Researcher: The target is an acyl carrier protein from Burkholderia. The binder, a nanobody, is modelled against a largely hydrophobic patch of helix and loop with acidic residues at its edges.

Target: MTDTRAGEGMELAAILARVRDALVEFNDDADLAELGNEDSLSDTLESFTHFAFLMSLEEKFNLTIPDHEFTFSKMGTLAAIARVLSRYAKSGPDA

Starting nanobody: EVQLVESGGGLVQPGGSLRLSCAASGYTFSDLGMGWYRQAPGKGREFVAAIAGERRTLYADSVKGRFTISRDNSKNTVYLQMNSLRAEDTAVYYCAAIVIAPPGGIYWGQGTQVTVSS

Modeller: All structures and binding effects here are computed, not measured. Numbering runs sequentially along each chain, without an antibody scheme. The nanobody's framework and CDR2 cover the target's F48, F51, F70 and F72, while CDR3 meets F48, M55 and F26. Each variant is compared with the baseline, the best design so far.

Researcher: What does A52->V do in the nanobody's CDR2?

Modeller: Predicted binding is weaker. Valine meets the target's F51 and M55, as alanine does, but the binder's Y37 loses its hydrogen bond and packing with target E46, and binder L58 leaves target F70. The branched side chain may nudge the nanobody out of position.

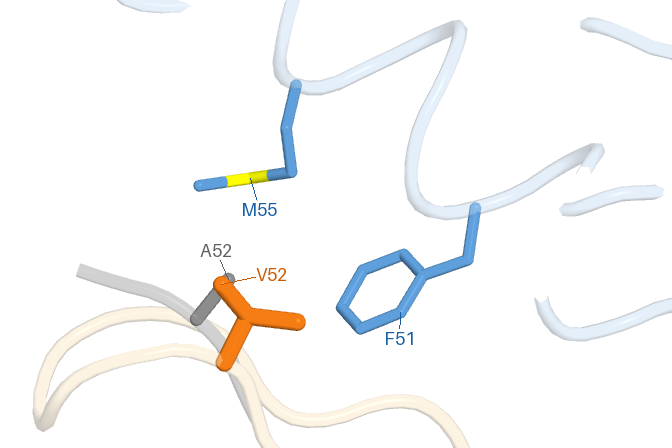
A52->V beside target F51 and M55, with the old side chain gray, the new one orange and target residues blue. Throughout, dashed lines are the polar contacts of just the one model drawn; a bond that most other predictions lack is treated as absent in the text.

Researcher: And P103->F, in CDR3?

Modeller: That is predicted to be neutral. Proline rests against the target's F26. Phenylalanine keeps that contact and also reaches N27 and T49, with no evident benefit.

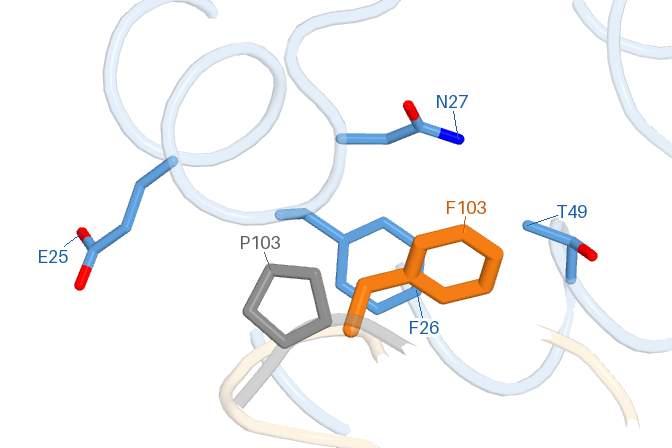
P103->F with target E25, F26, N27 and T49.

Researcher: What about P103->Y?

Modeller: It performs about like the baseline in silico. Tyrosine finds no lasting partner, so the contact with target F26 goes, as do those of binder Y37 with target E46 and binder L58 with target F70. Those last two also vanish with A52->V, so their loss alone cannot explain that result.

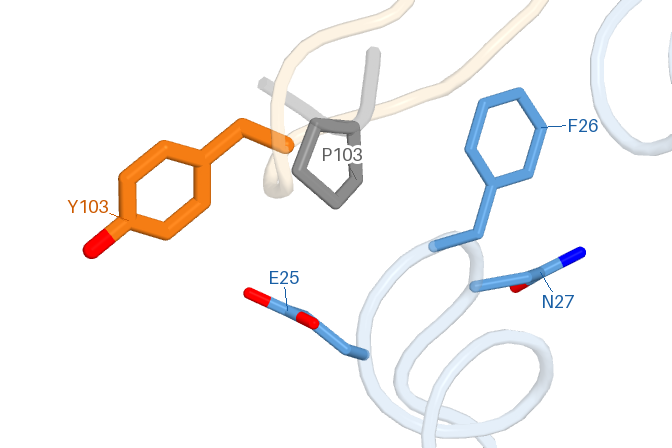
P103->Y with target E25, F26 and N27.

Researcher: How does L58->F fare in CDR2?

Modeller: Predicted binding is much weaker. Leucine nestles among the target's F51, F70 and F72, whereas the phenylalanine variant cannot be placed reliably. A rigid ring may fit this aromatic cluster poorly.

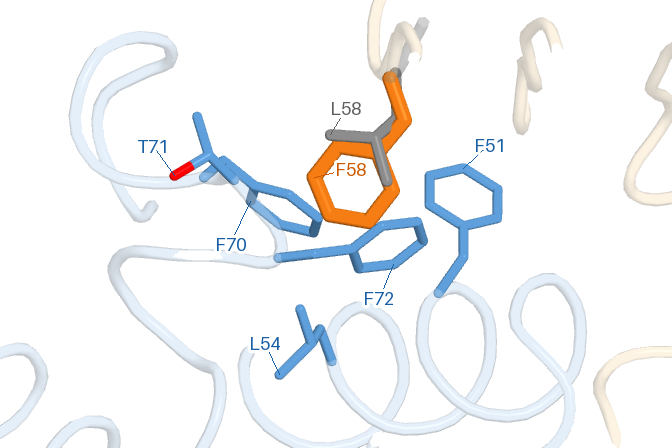
L58->F with target F51, L54, F70, T71 and F72.

Researcher: And G33->N, in CDR1?

Modeller: It underperforms in silico. Glycine grazes the target's F48, and asparagine only brushes the target's A52. Meanwhile binder I100 loses target M55 and binder P103 loses target F26, suggesting that the added side chain displaces CDR3.

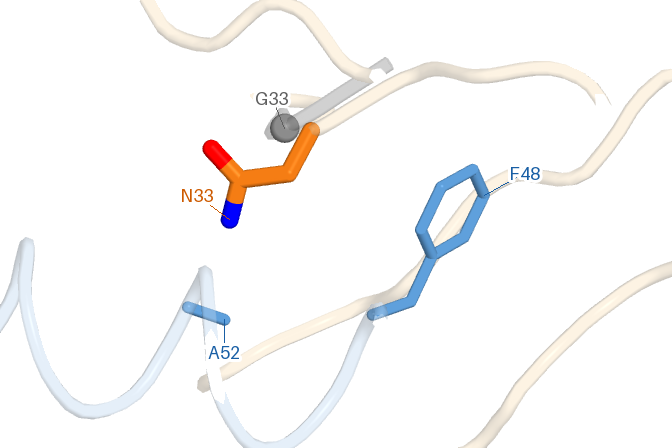
G33->N with target F48 and A52.

Researcher: What happens with the binder's I51->F?

Modeller: It is predicted to be strongly deleterious. This CDR2 isoleucine hardly reaches the target's F51, yet the variant has no dependable binding geometry. The contacts don't explain that, though the ring might disturb the nanobody's own packing.

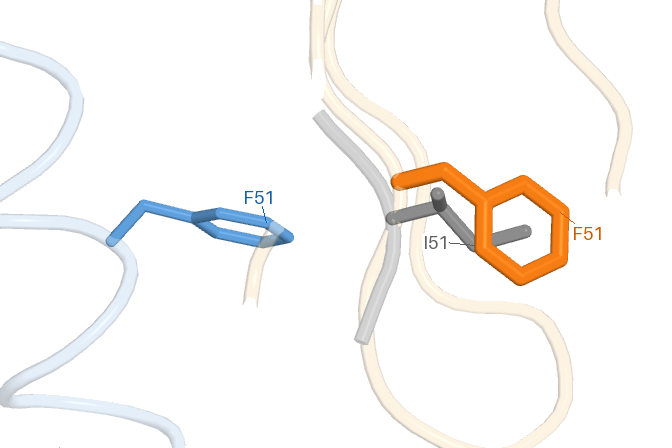
Binder I51->F near target F51.

Researcher: And I100->W, in CDR3?

Modeller: Predicted binding is weaker. Isoleucine lies against the target's M55, a good match of two nonpolar side chains. With tryptophan the arrangement becomes uncertain, perhaps because the indole is too bulky.

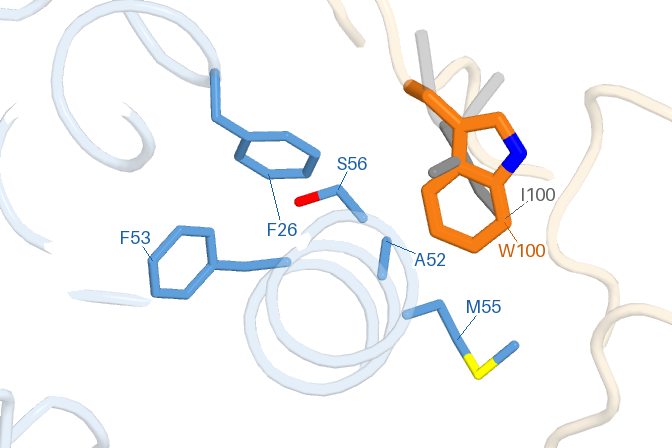
I100->W with target F26, A52, F53, M55 and S56.

Researcher: What does L58->W give?

Modeller: It underperforms badly in silico. Leucine's fit against target F51, F70 and F72 gives way to an unresolved placement. As with phenylalanine, a large flat side chain seems ill suited here.

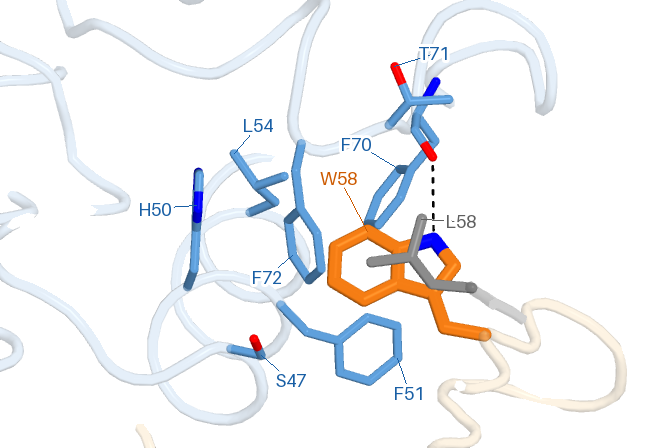
L58->W amid target residues including F51, F70 and F72.

Researcher: How about A50->G, in CDR2?

Modeller: That swap is predicted to be deleterious. Alanine's methyl group touches the target's F48 and F51, and without it no trustworthy pose emerges. Glycine probably leaves a gap beside those rings, and may also loosen the backbone.

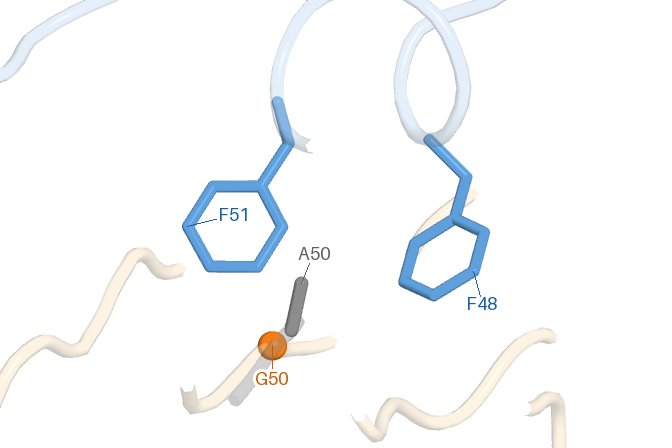
A50->G with target F48 and F51.

Researcher: And P102->N, in CDR3?

Modeller: Predicted binding is stronger, and this variant becomes the baseline. Neither proline nor asparagine keeps contact with the target, so the contacts offer no explanation. Removing a proline might let the loop settle more comfortably.

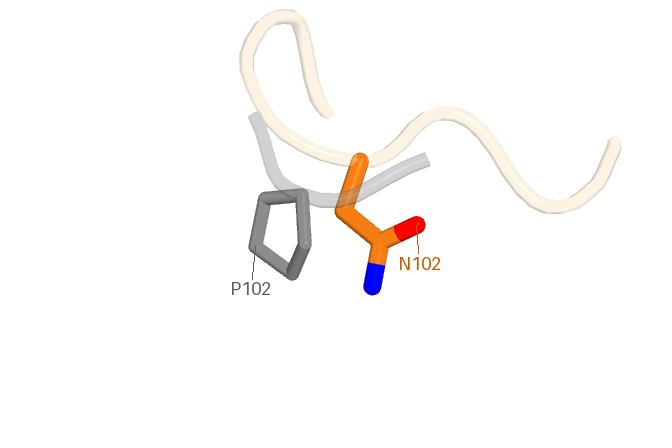
P102->N, with no target residue close enough to draw.

Researcher: With N102 in place, what does the binder's A52->V do?

Modeller: It is predicted to be strongly deleterious. Alanine sits against target F51 and M55, while the valine variant finds no convincing way to dock. Room again appears limited.

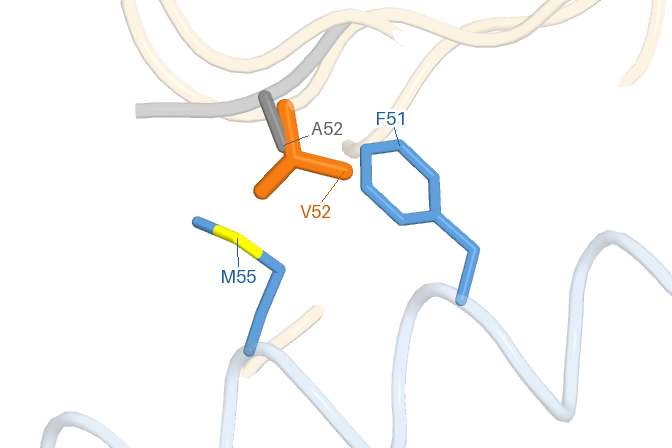
A52->V on the N102 baseline, with target F51 and M55.

Researcher: What about A50->I?

Modeller: It greatly outperforms the baseline in silico and is carried forward with N102. Isoleucine contacts target F48 and F51, like alanine, and now binder F47 also meets target F48 and binder I100 meets target F51. With glycine weaker and isoleucine stronger, the likely explanation is a hydrophobic space that alanine only partly fills.

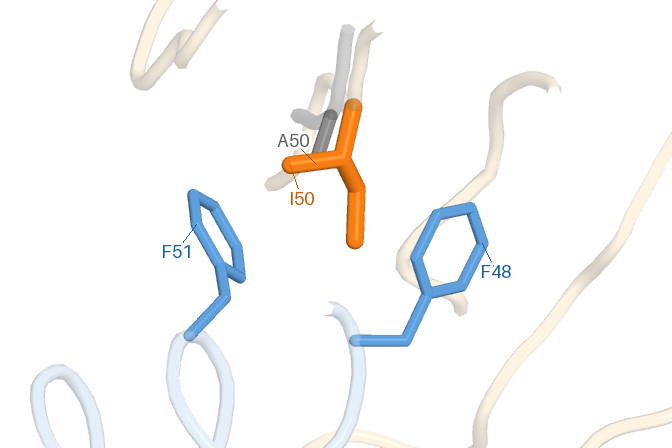
A50->I with target F48 and F51.

Researcher: How does L58->F behave alongside I50 and N102?

Modeller: Predicted binding is weaker. Leucine here touches target F51, F70, T71 and F72, and phenylalanine keeps them all and adds L54. The contacts don't account for the decline, but a poorer shape match would fit every aromatic swap at this position.

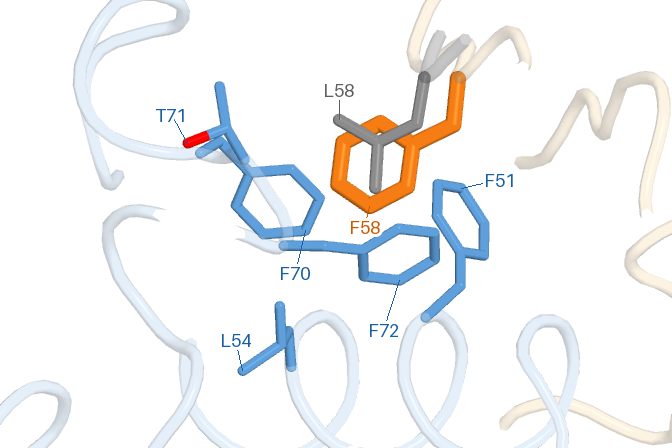
L58->F on the I50 and N102 baseline, with target F51, L54, F70, T71 and F72.

Researcher: And the binder's A52->M?

Modeller: It underperforms by a wide margin in silico. Methionine extends beyond target F51 and M55 to target F48 and A52. However, binder F47 loses target F48, and binder L58 loses target F70 and T71. Like valine, it may need more space than is available, shifting its neighbours.

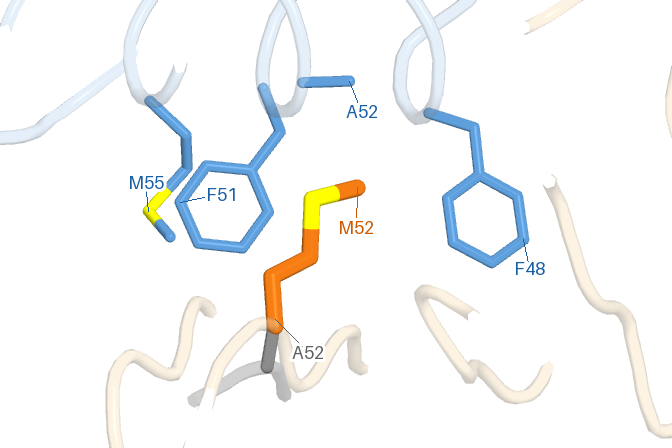
Binder A52->M with target F48, F51, A52 and M55.

Researcher: What does G35->S do in CDR1?

Modeller: Predicted binding is much weaker. Glycine just skims the target's F48, while serine presses against it. Binder F47, L58 and I98 lose target F48, F70 and T49, respectively. Even a small polar side chain seems to take space the ring needs.

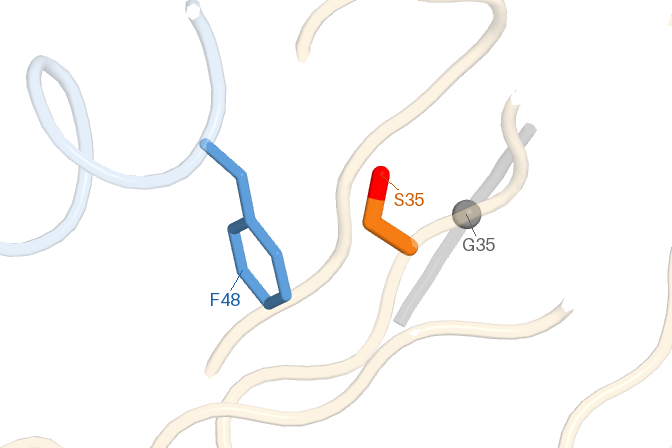
G35->S beside target F48.

Researcher: And G35->R?

Modeller: That is predicted to be strongly deleterious, and the complex cannot be modelled with confidence. Where glycine leaves room for target F48, arginine would put a long, charged side chain beside a nonpolar ring.

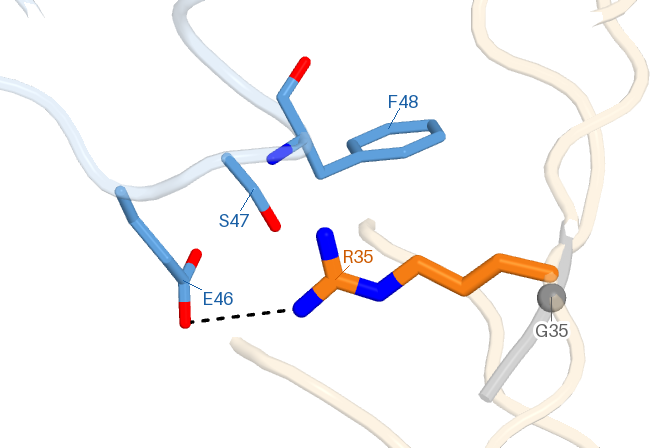
G35->R with target E46, S47 and F48.

Researcher: What about R56->Q, in CDR2?

Modeller: Predicted binding is far weaker. Arginine forms salt bridges with the target's E58 and D67, hydrogen bonds to its I65 backbone, and lies against its F51 and F70. The glutamine variant has no reliable placement. Being shorter and uncharged, glutamine cannot make those salt bridges, which probably help anchor the binder.

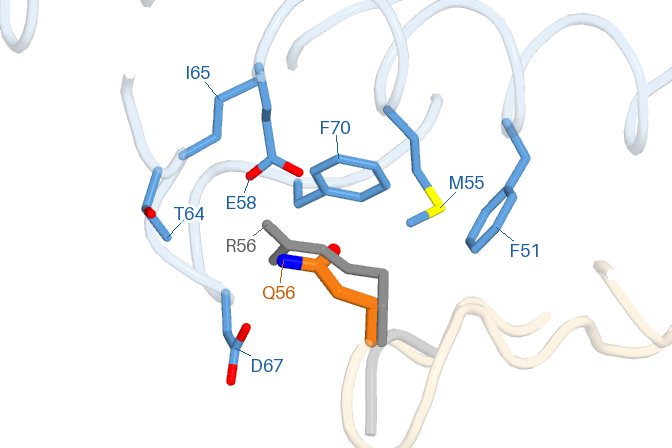
R56->Q laid onto the baseline's pose, with target residues including E58, I65 and D67.

Researcher: Which design comes out best overall?

Modeller: The one carrying A50->I + P102->N. Its predicted binding is much stronger than the starting nanobody's, although confidence in the modelled interface is only moderate.

Final nanobody: EVQLVESGGGLVQPGGSLRLSCAASGYTFSDLGMGWYRQAPGKGREFVAIIAGERRTLYADSVKGRFTISRDNSKNTVYLQMNSLRAEDTAVYYCAAIVIANPGGIYWGQGTQVTVSS

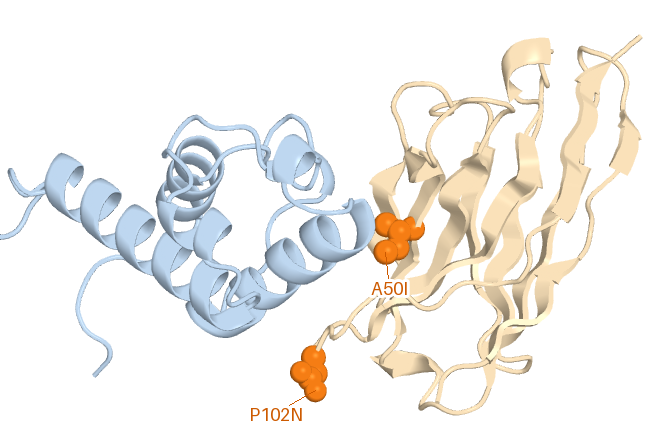
The final complex, with the target pale blue, the binder pale orange and the changed side chains as orange spheres.

Researcher: So what does this target want from a binder?

Modeller: The predictions favor a close hydrophobic fit around the target's F48 and F51, with isoleucine at binder position 50 touching both. The binder's F47, A96, I98 and I106 also surround target F48, though their roles are untested. Aliphatic side chains suit binder L58, against target F51, F70 and F72, and binder I100, against target M55.

Among polar contacts, the predictions favor a long, positive side chain at binder position 56, facing target E58 and D67. Binder Y37, also untested, hydrogen bonds to target E46 and the nearby backbone. In CDR3, asparagine is preferred to proline at 102 without touching the target, and 103 tolerates aromatic rings without gain.

The models argue against enlarging the binder's G33, G35 or A52, shrinking its position 50, or putting aromatics at its positions 51, 58 or 100. Extra contacts from one side chain are a poor guide, since the predictions favor filling available space while leaving neighbouring contacts intact.